# Substitutions in a nanobody against bleomycin resistance protein

The target is a bacterial bleomycin resistance protein: MLSDTAIPTLPSRDLDETIEFYSQLGFQVHFDPAPLNPYVILRRGTIELHFFQLLEIVPAESYGGCYLRVSDVDTLFSEFSEQCLPILGIPRLGTIEGKPWGMREFYVVDPSGNLIRVGQPIS

The starting binder is a nanobody: QVQLVESGGGLVQAGGSLRLSCAASGSIGFNYVVGWYRQAPGKQRELVAAILPGGDIVYADSVKGRFTLSRDNAKNTVYLQMNSLKPEDTAVYYCNVDGPDDYWGQGTQVTVSS

Predicted starting complex, target first:
Amino acid sequence: MLSDTAIPTLPSRDLDETIEFYSQLGFQVHFDPAPLNPYVILRRGTIELHFFQLLEIVPAESYGGCYLRVSDVDTLFSEFSEQCLPILGIPRLGTIEGKPWGMREFYVVDPSGNLIRVGQPIS
Amino acid sequence: QVQLVESGGGLVQAGGSLRLSCAASGSIGFNYVVGWYRQAPGKQRELVAAILPGGDIVYADSVKGRFTLSRDNAKNTVYLQMNSLKPEDTAVYYCNVDGPDDYWGQGTQVTVSS
Repeated sequence: MLSDTAIPTLPSRDLDETIEFYSQLGFQVHFDPAPLNPYVILRRGTIELHFFQLLEIVPAESYGGCYLRVSDVDTLFSEFSEQCLPILGIPRLGTIEGKPWGMREFYVVDPSGNLIRVGQPIS
Repeated sequence: QVQLVESGGGLVQAGGSLRLSCAASGSIGFNYVVGWYRQAPGKQRELVAAILPGGDIVYADSVKGRFTLSRDNAKNTVYLQMNSLKPEDTAVYYCNVDGPDDYWGQGTQVTVSS
């Protein structure tokens, strides 16, 4: 049965840098960028993210981001942690913890400063 | 960098009202959770109310129906309207922005006398 979905479209200061970062996190390139079409589609299972080039980004000032609601936040965090990402600066991997609003969450800040909040309902 | 400045705390009699303000300086991304925590002496800091990125508001059970969280986007400020105050609401109230760089204000004291 088909269901409606929304797909985040996020800015990237450097599409090759974005591809490298998300590939390290297990995303695969579904649509490669080209000089006349600076756009990339990255997929990891049912998660799909689109990126468009925006060279003027200052990562520390970025407003880009999305929320990924996932079926197994602990497994995903464990897999990301194996990649030895920085814990400070940009990019980085945040810690995982239960939140008082009923979600178990962690954060990813990508090289362009996008905040990816990843969560699963506490059941 | 984000700096948070709380105001509006003070001494109030039980049944009274107070309005706390949290003014943010600097950029807060729209994917952050903004809210209020409180800590009474000898107790752990607890969530009072938070605005989630989608605009939904979560309240602690102990304050539902008495406290209202709101924001004024033009002033980059979040308000906590506290009505029907009880002595057990006595605490230091902290503004918080939840994200990879956790931001906290210095706190404002609320004291509710009987």

Residues are numbered sequentially along each chain, not by an antibody scheme. All structures and binding outcomes here are predictions from modeled interfaces, not measurements.

The site spans target strands bearing Cys66, Lys99, Tyr107, Leu115 and Arg117, and loops bearing Tyr63, Arg92, Pro100 and Trp101. The binder's CDR1 runs from target Tyr63 toward Leu115, its CDR2 meets Trp101, and its CDR3 lies among Arg92, Lys99, Tyr107 and Arg117. Each step substitutes one binder residue in the running best, initially the starting design.

## Step 1: aspartate 98 to glutamine

Binder Asp98, in CDR3, forms salt bridges with target Lys99 and Arg117, hydrogen-bonds to Tyr107 and packs against Trp101, with the like-charged Glu105 nearby. Under this substitution, predicted affinity moves downward, and Asp98 stays. The variant has no reliable pose to inspect, but a neutral amide cannot form salt bridges, which probably outweighs any relief from repulsion.

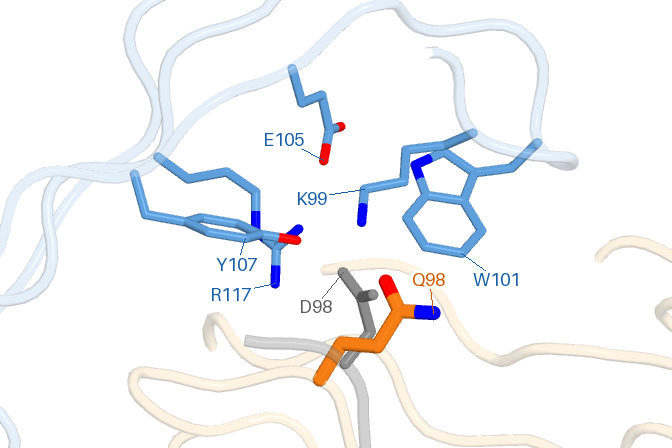
Aspartate 98 (gray) to glutamine (orange), laid onto the earlier pose, with target Lys99, Tyr107 and Arg117 in blue. The close-ups each come from a single predicted structure, whose polar contacts are dashed; the text goes by what most predictions agree on, which may be fewer bonds.

## Step 2: proline 53 to phenylalanine

Binder Pro53, in CDR2, has no consistent contact with the target. Against the running best, the phenylalanine variant roughly ties on predicted affinity, so proline remains. Its placement is uncertain, leaving no evidence that the ring finds a partner.

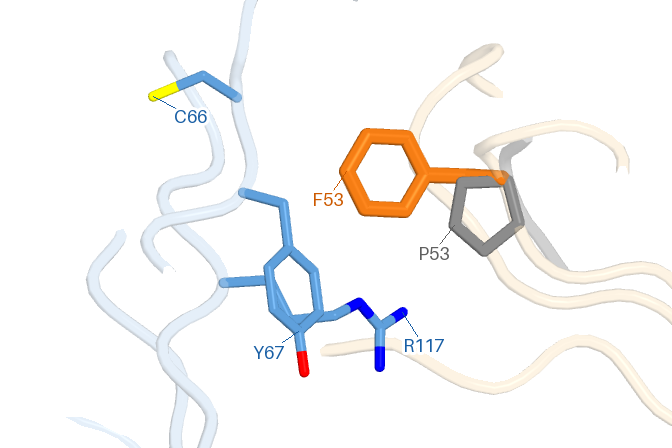
Proline 53 to phenylalanine, with target Cys66, Tyr67 and Arg117.

## Step 3: phenylalanine 30 to aspartate

Binder Phe30, in CDR1, packs against target Tyr63. Aspartate here is predicted to be favorable for binding and is carried forward. It makes no lasting target contact, but binder Asn31 now packs against target Cys66. Replacing the bulky ring may let the neighboring residue settle closer.

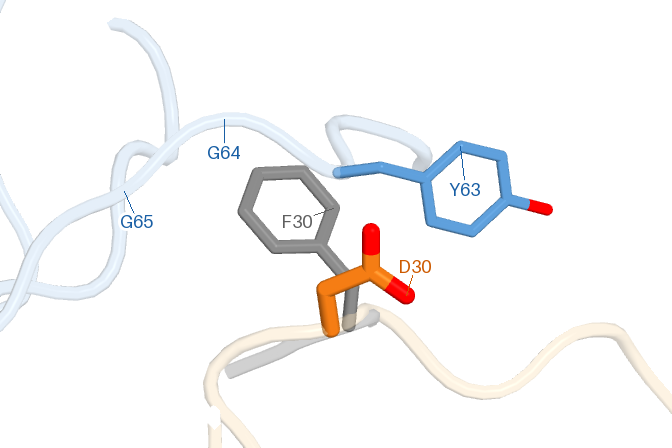
Phenylalanine 30 to aspartate, with target Tyr63, Gly64 and Gly65.

## Step 4: serine 27 to arginine

Binder Ser27, in CDR1, also rests against target Tyr63. Predicted binding after the change to arginine is stronger, and Arg27 joins the running best. It touches the same tyrosine, and its longer side chain may cover more of the ring.

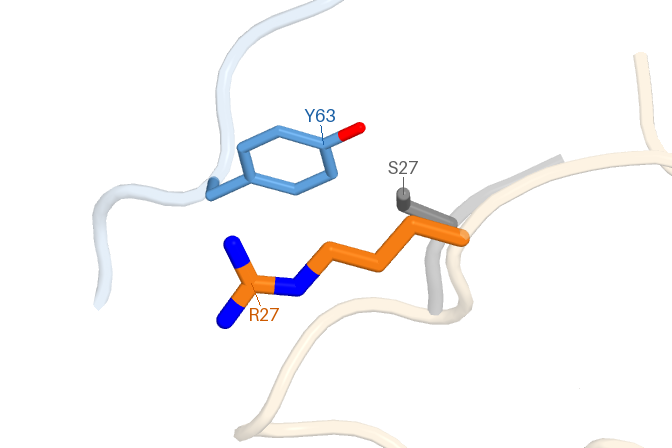
Serine 27 to arginine, with target Tyr63.

## Step 5: tyrosine 32 to serine

Binder Tyr32, in CDR1, packs against target Leu115. The computed result for serine is weaker binding, so tyrosine is kept. Ser32 only grazes target Arg117, and binder Asn31 also stops packing against Leu115. A small polar group is probably poor cover for this hydrophobic side chain.

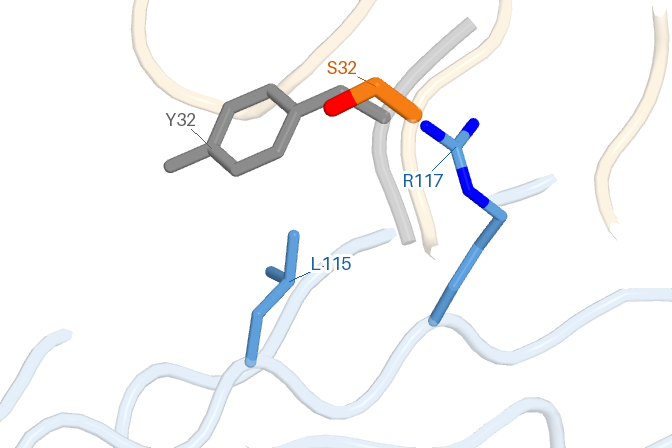
Tyrosine 32 to serine, with target Leu115 and Arg117.

## Step 6: asparagine 31 to phenylalanine

Binder Asn31, in CDR1, packs against target Cys66 and Leu115 and hydrogen-bonds to their backbones, while its own backbone bonds to Arg117. Carrying phenylalanine, the modeled complex appears much less stable than the running best, which stands.

The ring lies against target Gly64, Gly65 and Cys66. The Arg117 bond survives, but those to Cys66 and Leu115 vanish, and CDR3 contacts shift. A large nonpolar group seems ill suited to this exposed backbone.

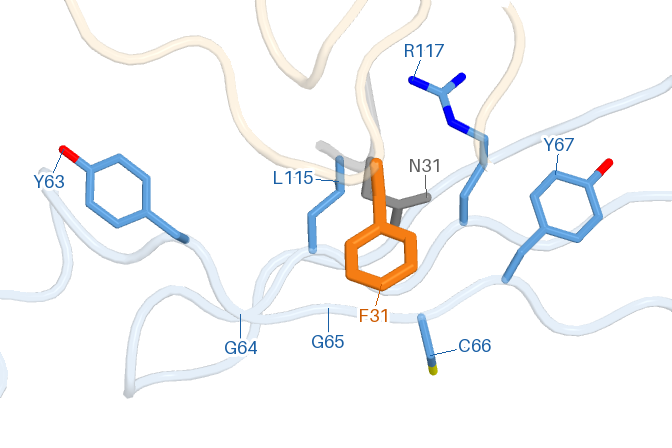
Asparagine 31 to phenylalanine, with target Gly64, Gly65, Cys66, Leu115 and Arg117.

## Step 7: asparagine 31 to serine

The same binder asparagine, bonded to the backbones of target Cys66 and Leu115, now becomes serine. Under this substitution, predicted affinity moves sharply upward, and Ser31 is adopted.

Serine packs against target Gly65 and Cys66 and keeps the bonds to Leu115 and Arg117, while binder Val33 gains contact with Arg117. The Cys66 bond is lost, so close fit seems to matter more than retaining every hydrogen bond. Of the residues compared here, the smallest fares best and the largest worst.

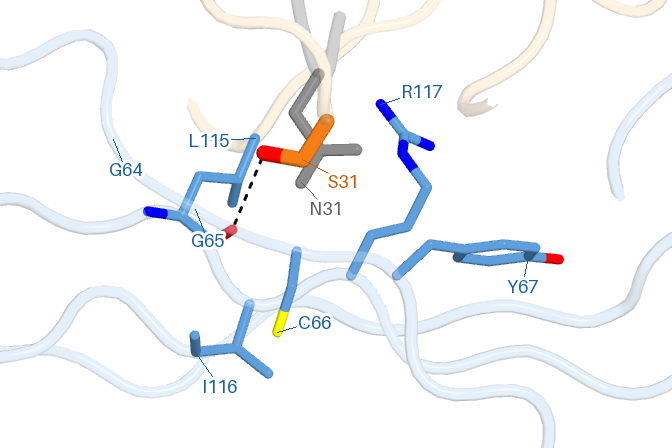
Asparagine 31 to serine, with target Gly65, Cys66, Leu115 and Arg117.

## Step 8: glycine 29 to histidine

Binder Gly29, in CDR1, just brushes target Tyr63. Against the running best, the histidine variant loses heavily on predicted affinity and is dropped. His29 does pack against Tyr63, but binder Ser31 loses its bond to target Leu115, Val33 leaves target Arg117, and Val58 leaves target Trp101. The added side chain apparently displaces more valuable contacts.

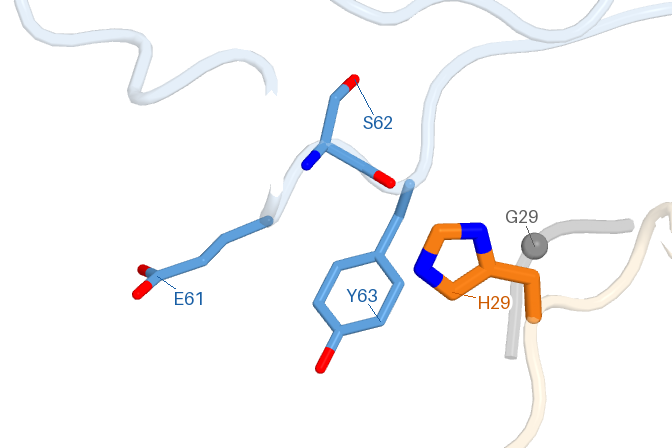
Glycine 29 to histidine, with target Glu61, Ser62 and Tyr63.

## Step 9: glycine 99 to aspartate

Binder Gly99, in CDR3, lightly touches target Tyr107 and Arg117. Aspartate is predicted to be strongly unfavorable for binding, so glycine stays. No dependable pose emerges. Although the target arginine offers an opposite charge, there may be no room for a side chain.

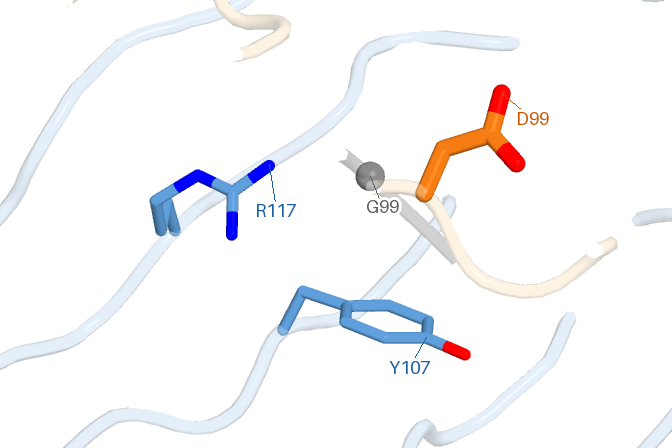
Glycine 99 to aspartate, with target Tyr107 and Arg117.

## Step 10: leucine 52 to valine

Binder Leu52, in CDR2, packs against target Trp101. Predicted binding after the change to valine is about the same, and leucine is retained. Valine still reaches the tryptophan, suggesting that either aliphatic side chain supplies enough nonpolar surface.

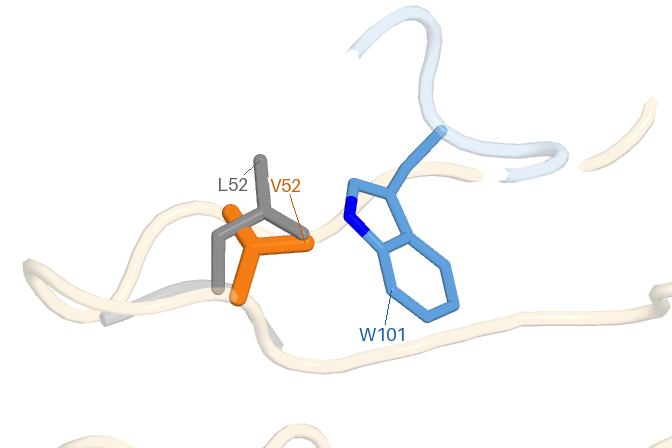
Leucine 52 to valine, with target Trp101.

## Step 11: valine 58 to tryptophan

Binder Val58, in CDR2, is another partner of target Trp101. The computed result for tryptophan is tighter binding, and Trp58 enters the running best. It packs against Trp101, while binder framework residue Tyr37 loses contact with target Pro100. The broader aromatic surface probably more than repays that loss.

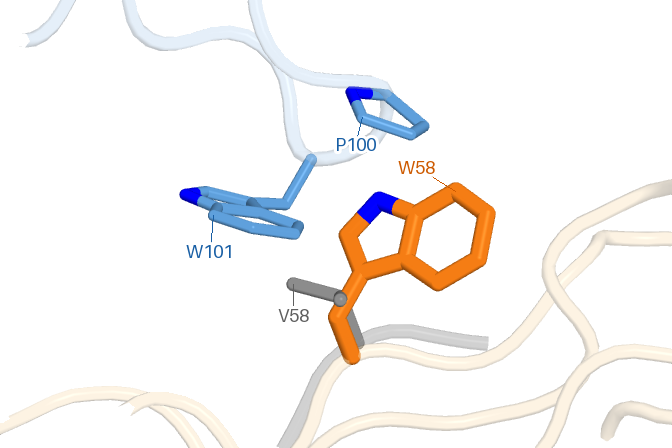
Valine 58 to tryptophan, with target Pro100 and Trp101.

## Step 12: valine 33 to leucine

Binder Val33, in CDR1, packs against both target Trp101 and Arg117. Carrying leucine, the modeled complex appears far less stable than the running best, so valine stays. The variant cannot be placed with confidence. Both residues are hydrophobic, which points to leucine's length or branching as the likely problem.

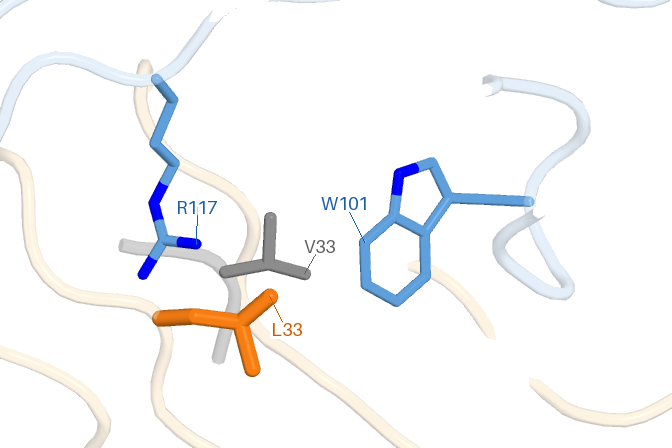
Valine 33 to leucine, with target Trp101 and Arg117.

## Step 13: glycine 99 to methionine

Binder Gly99, at the edge of target Tyr107 and Arg117, now receives a flexible, nonpolar side chain. Under this substitution, predicted affinity moves steeply downward, and glycine is kept. The pose is again unresolved. Since aspartate and methionine both fare badly, limited space or a backbone shape requiring glycine is a likelier cause than charge.

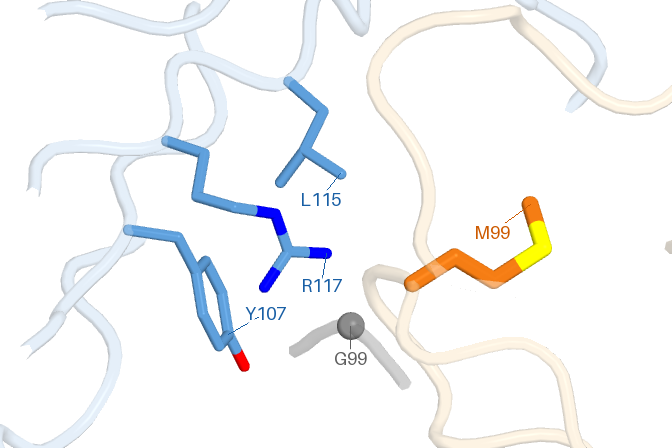
Glycine 99 to methionine, with target Tyr107, Leu115 and Arg117.

## Step 14: leucine 52 to phenylalanine

Binder Leu52 now shares target Trp101 with binder Trp58. Against the running best, the phenylalanine variant loses by a wide margin on predicted affinity and is discarded. Phe52 still packs against Trp101, and binder Tyr37 regains target Pro100, so the contacts do not explain the loss. With valine tolerated earlier, crowding by the ring is plausible.

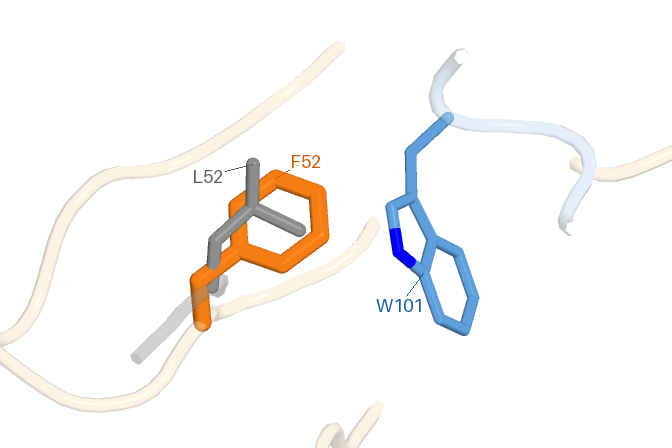
Leucine 52 to phenylalanine, with target Trp101.

## Step 15: arginine 27 to isoleucine

Binder Arg27 lies against target Tyr63. Isoleucine is predicted to be roughly neutral for binding, and arginine remains. Ile27 packs against the same ring, suggesting that arginine's advantage over serine comes from contact surface rather than positive charge.

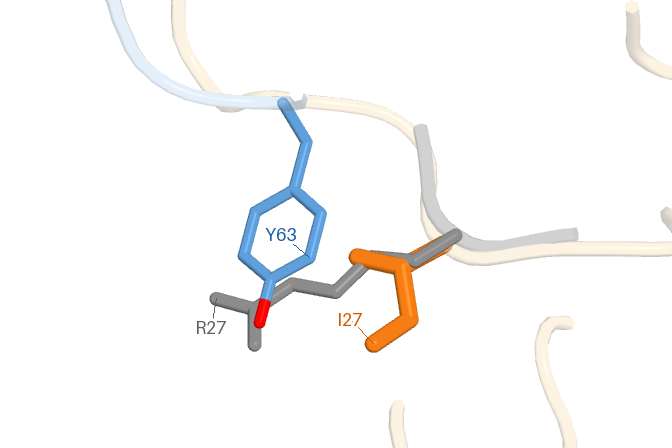
Arginine 27 to isoleucine, with target Tyr63.

## Step 16: aspartate 98 to asparagine

Binder Asp98 still pairs with target Lys99 and Arg117 and contacts Trp101 and Tyr107, close to the acidic Glu97 and Glu105. Predicted binding after the change to asparagine is much weaker, so aspartate stays.

Asn98 hydrogen-bonds to target Arg117 but loses the salt bridges and the Trp101 and Tyr107 contacts, and binder Ser31 no longer packs against target Leu115. Asparagine nearly matches aspartate in shape, so this result, together with glutamine's, implicates the negative charge.

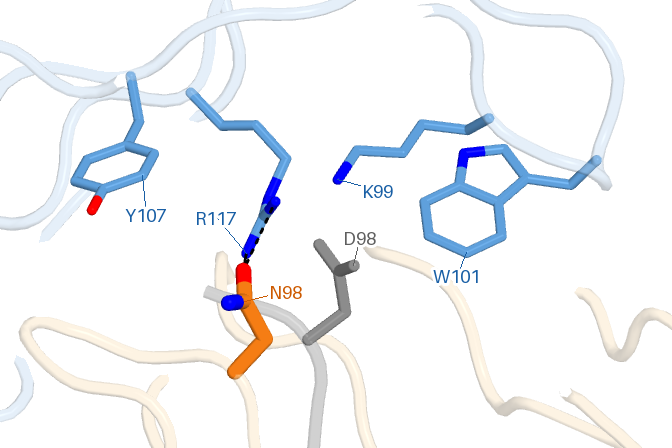
Aspartate 98 to asparagine, with target Lys99, Trp101, Tyr107 and Arg117.

## Step 17: glycine 29 to aspartate

Binder Gly29 makes only glancing contact with target Tyr63. The computed result for aspartate is far weaker binding, and glycine is retained. Asp29 skims target Tyr63, Gly64 and Gly65. Binder Tyr37 regains target Pro100, but Ser31 loses its hold on target Leu115, and Val33 on target Arg117. Histidine caused similar losses, suggesting that CDR1 needs glycine to seat properly.

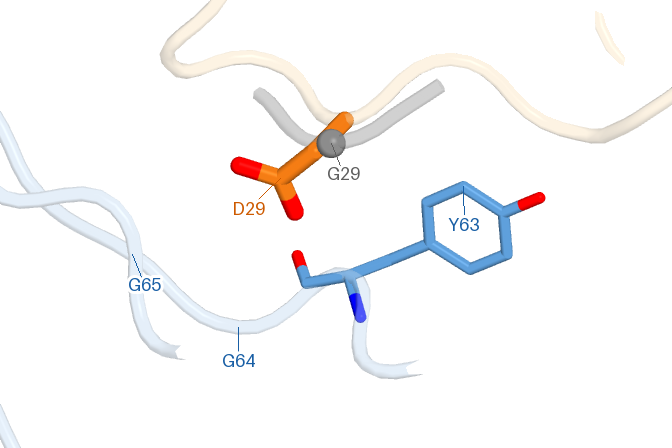
Glycine 29 to aspartate, with target Tyr63, Gly64 and Gly65.

## Step 18: aspartate 101 to leucine

Binder Asp101, in CDR3, forms a salt bridge with target Arg92. Carrying leucine, the modeled complex appears much less stable than the running best, and aspartate stays. There is no trustworthy pose, but leucine cannot replace the charge pair, which is the probable cost.

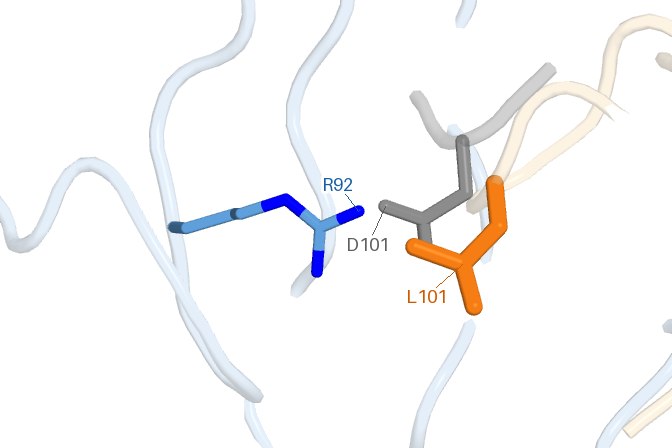
Aspartate 101 to leucine, laid onto the earlier pose, with target Arg92.

## Step 19: tryptophan 58 to phenylalanine

Binder Trp58 packs against target Trp101. Under the change to phenylalanine, predicted affinity scarcely moves, and tryptophan is kept. Phe58 maintains the packing, and binder Tyr37 again touches target Pro100. Either aromatic ring appears to serve.

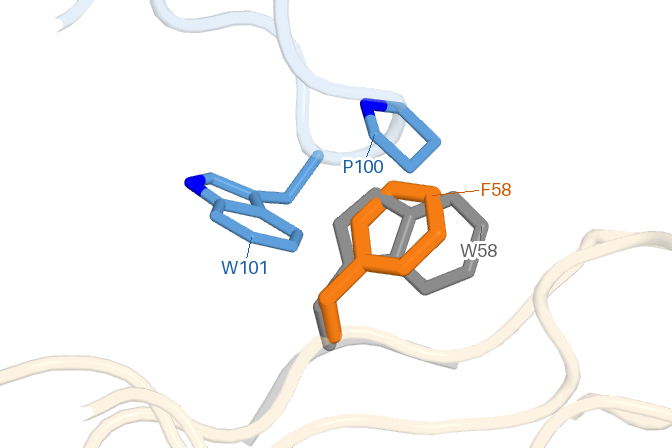
Tryptophan 58 to phenylalanine, with target Pro100 and Trp101.

## The overall best design

The overall best is the design from step 11: QVQLVESGGGLVQAGGSLRLSCAASGRIGDSYVVGWYRQAPGKQRELVAAILPGGDIWYADSVKGRFTLSRDNAKNTVYLQMNSLKPEDTAVYYCNVDGPDDYWGQGTQVTVSS

It carries serine 27 to arginine, phenylalanine 30 to aspartate, asparagine 31 to serine and valine 58 to tryptophan. Its interface is modeled with confidence, and its predicted binding is far stronger than that of the starting design.

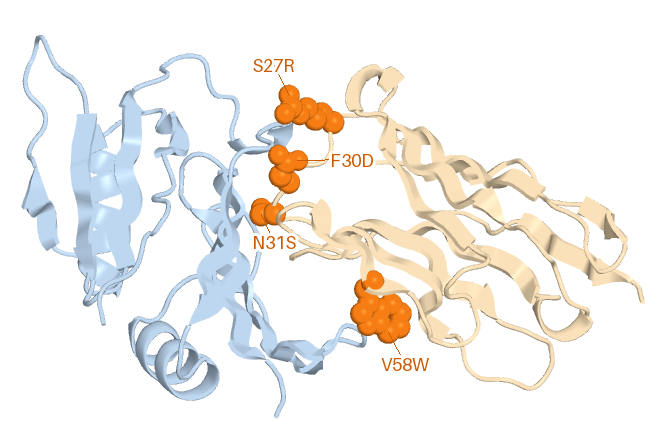
The final complex, with the target in pale blue, the binder in pale orange and the substituted side chains as orange spheres.

## What this target wants from a binder

The predictions favor aspartates at binder position 98, facing target Lys99 and Arg117, and position 101, facing target Arg92. Between them, binder Pro100 packs against target Tyr107, Val109 and Leu115, though its importance is untested.

Along the target backbone near Cys66 and Leu115, they favor a small hydrogen-bonding residue, serine, at binder position 31. Tyrosine at 32 covers target Leu115, and arginine or isoleucine at 27 covers target Tyr63. At binder position 30, aspartate is preferred to phenylalanine despite making no steady contact.

Around target Trp101, the predictions favor nonpolar side chains sized to each binder position: valine at 33, leucine or valine at 52, and an aromatic ring at 58.

They argue against neutralizing binder Asp98 or Asp101, shrinking Tyr32 to serine, adding bulk at 31, 33 or 52, and replacing Gly29 or Gly99, even though those glycines hardly touch the target.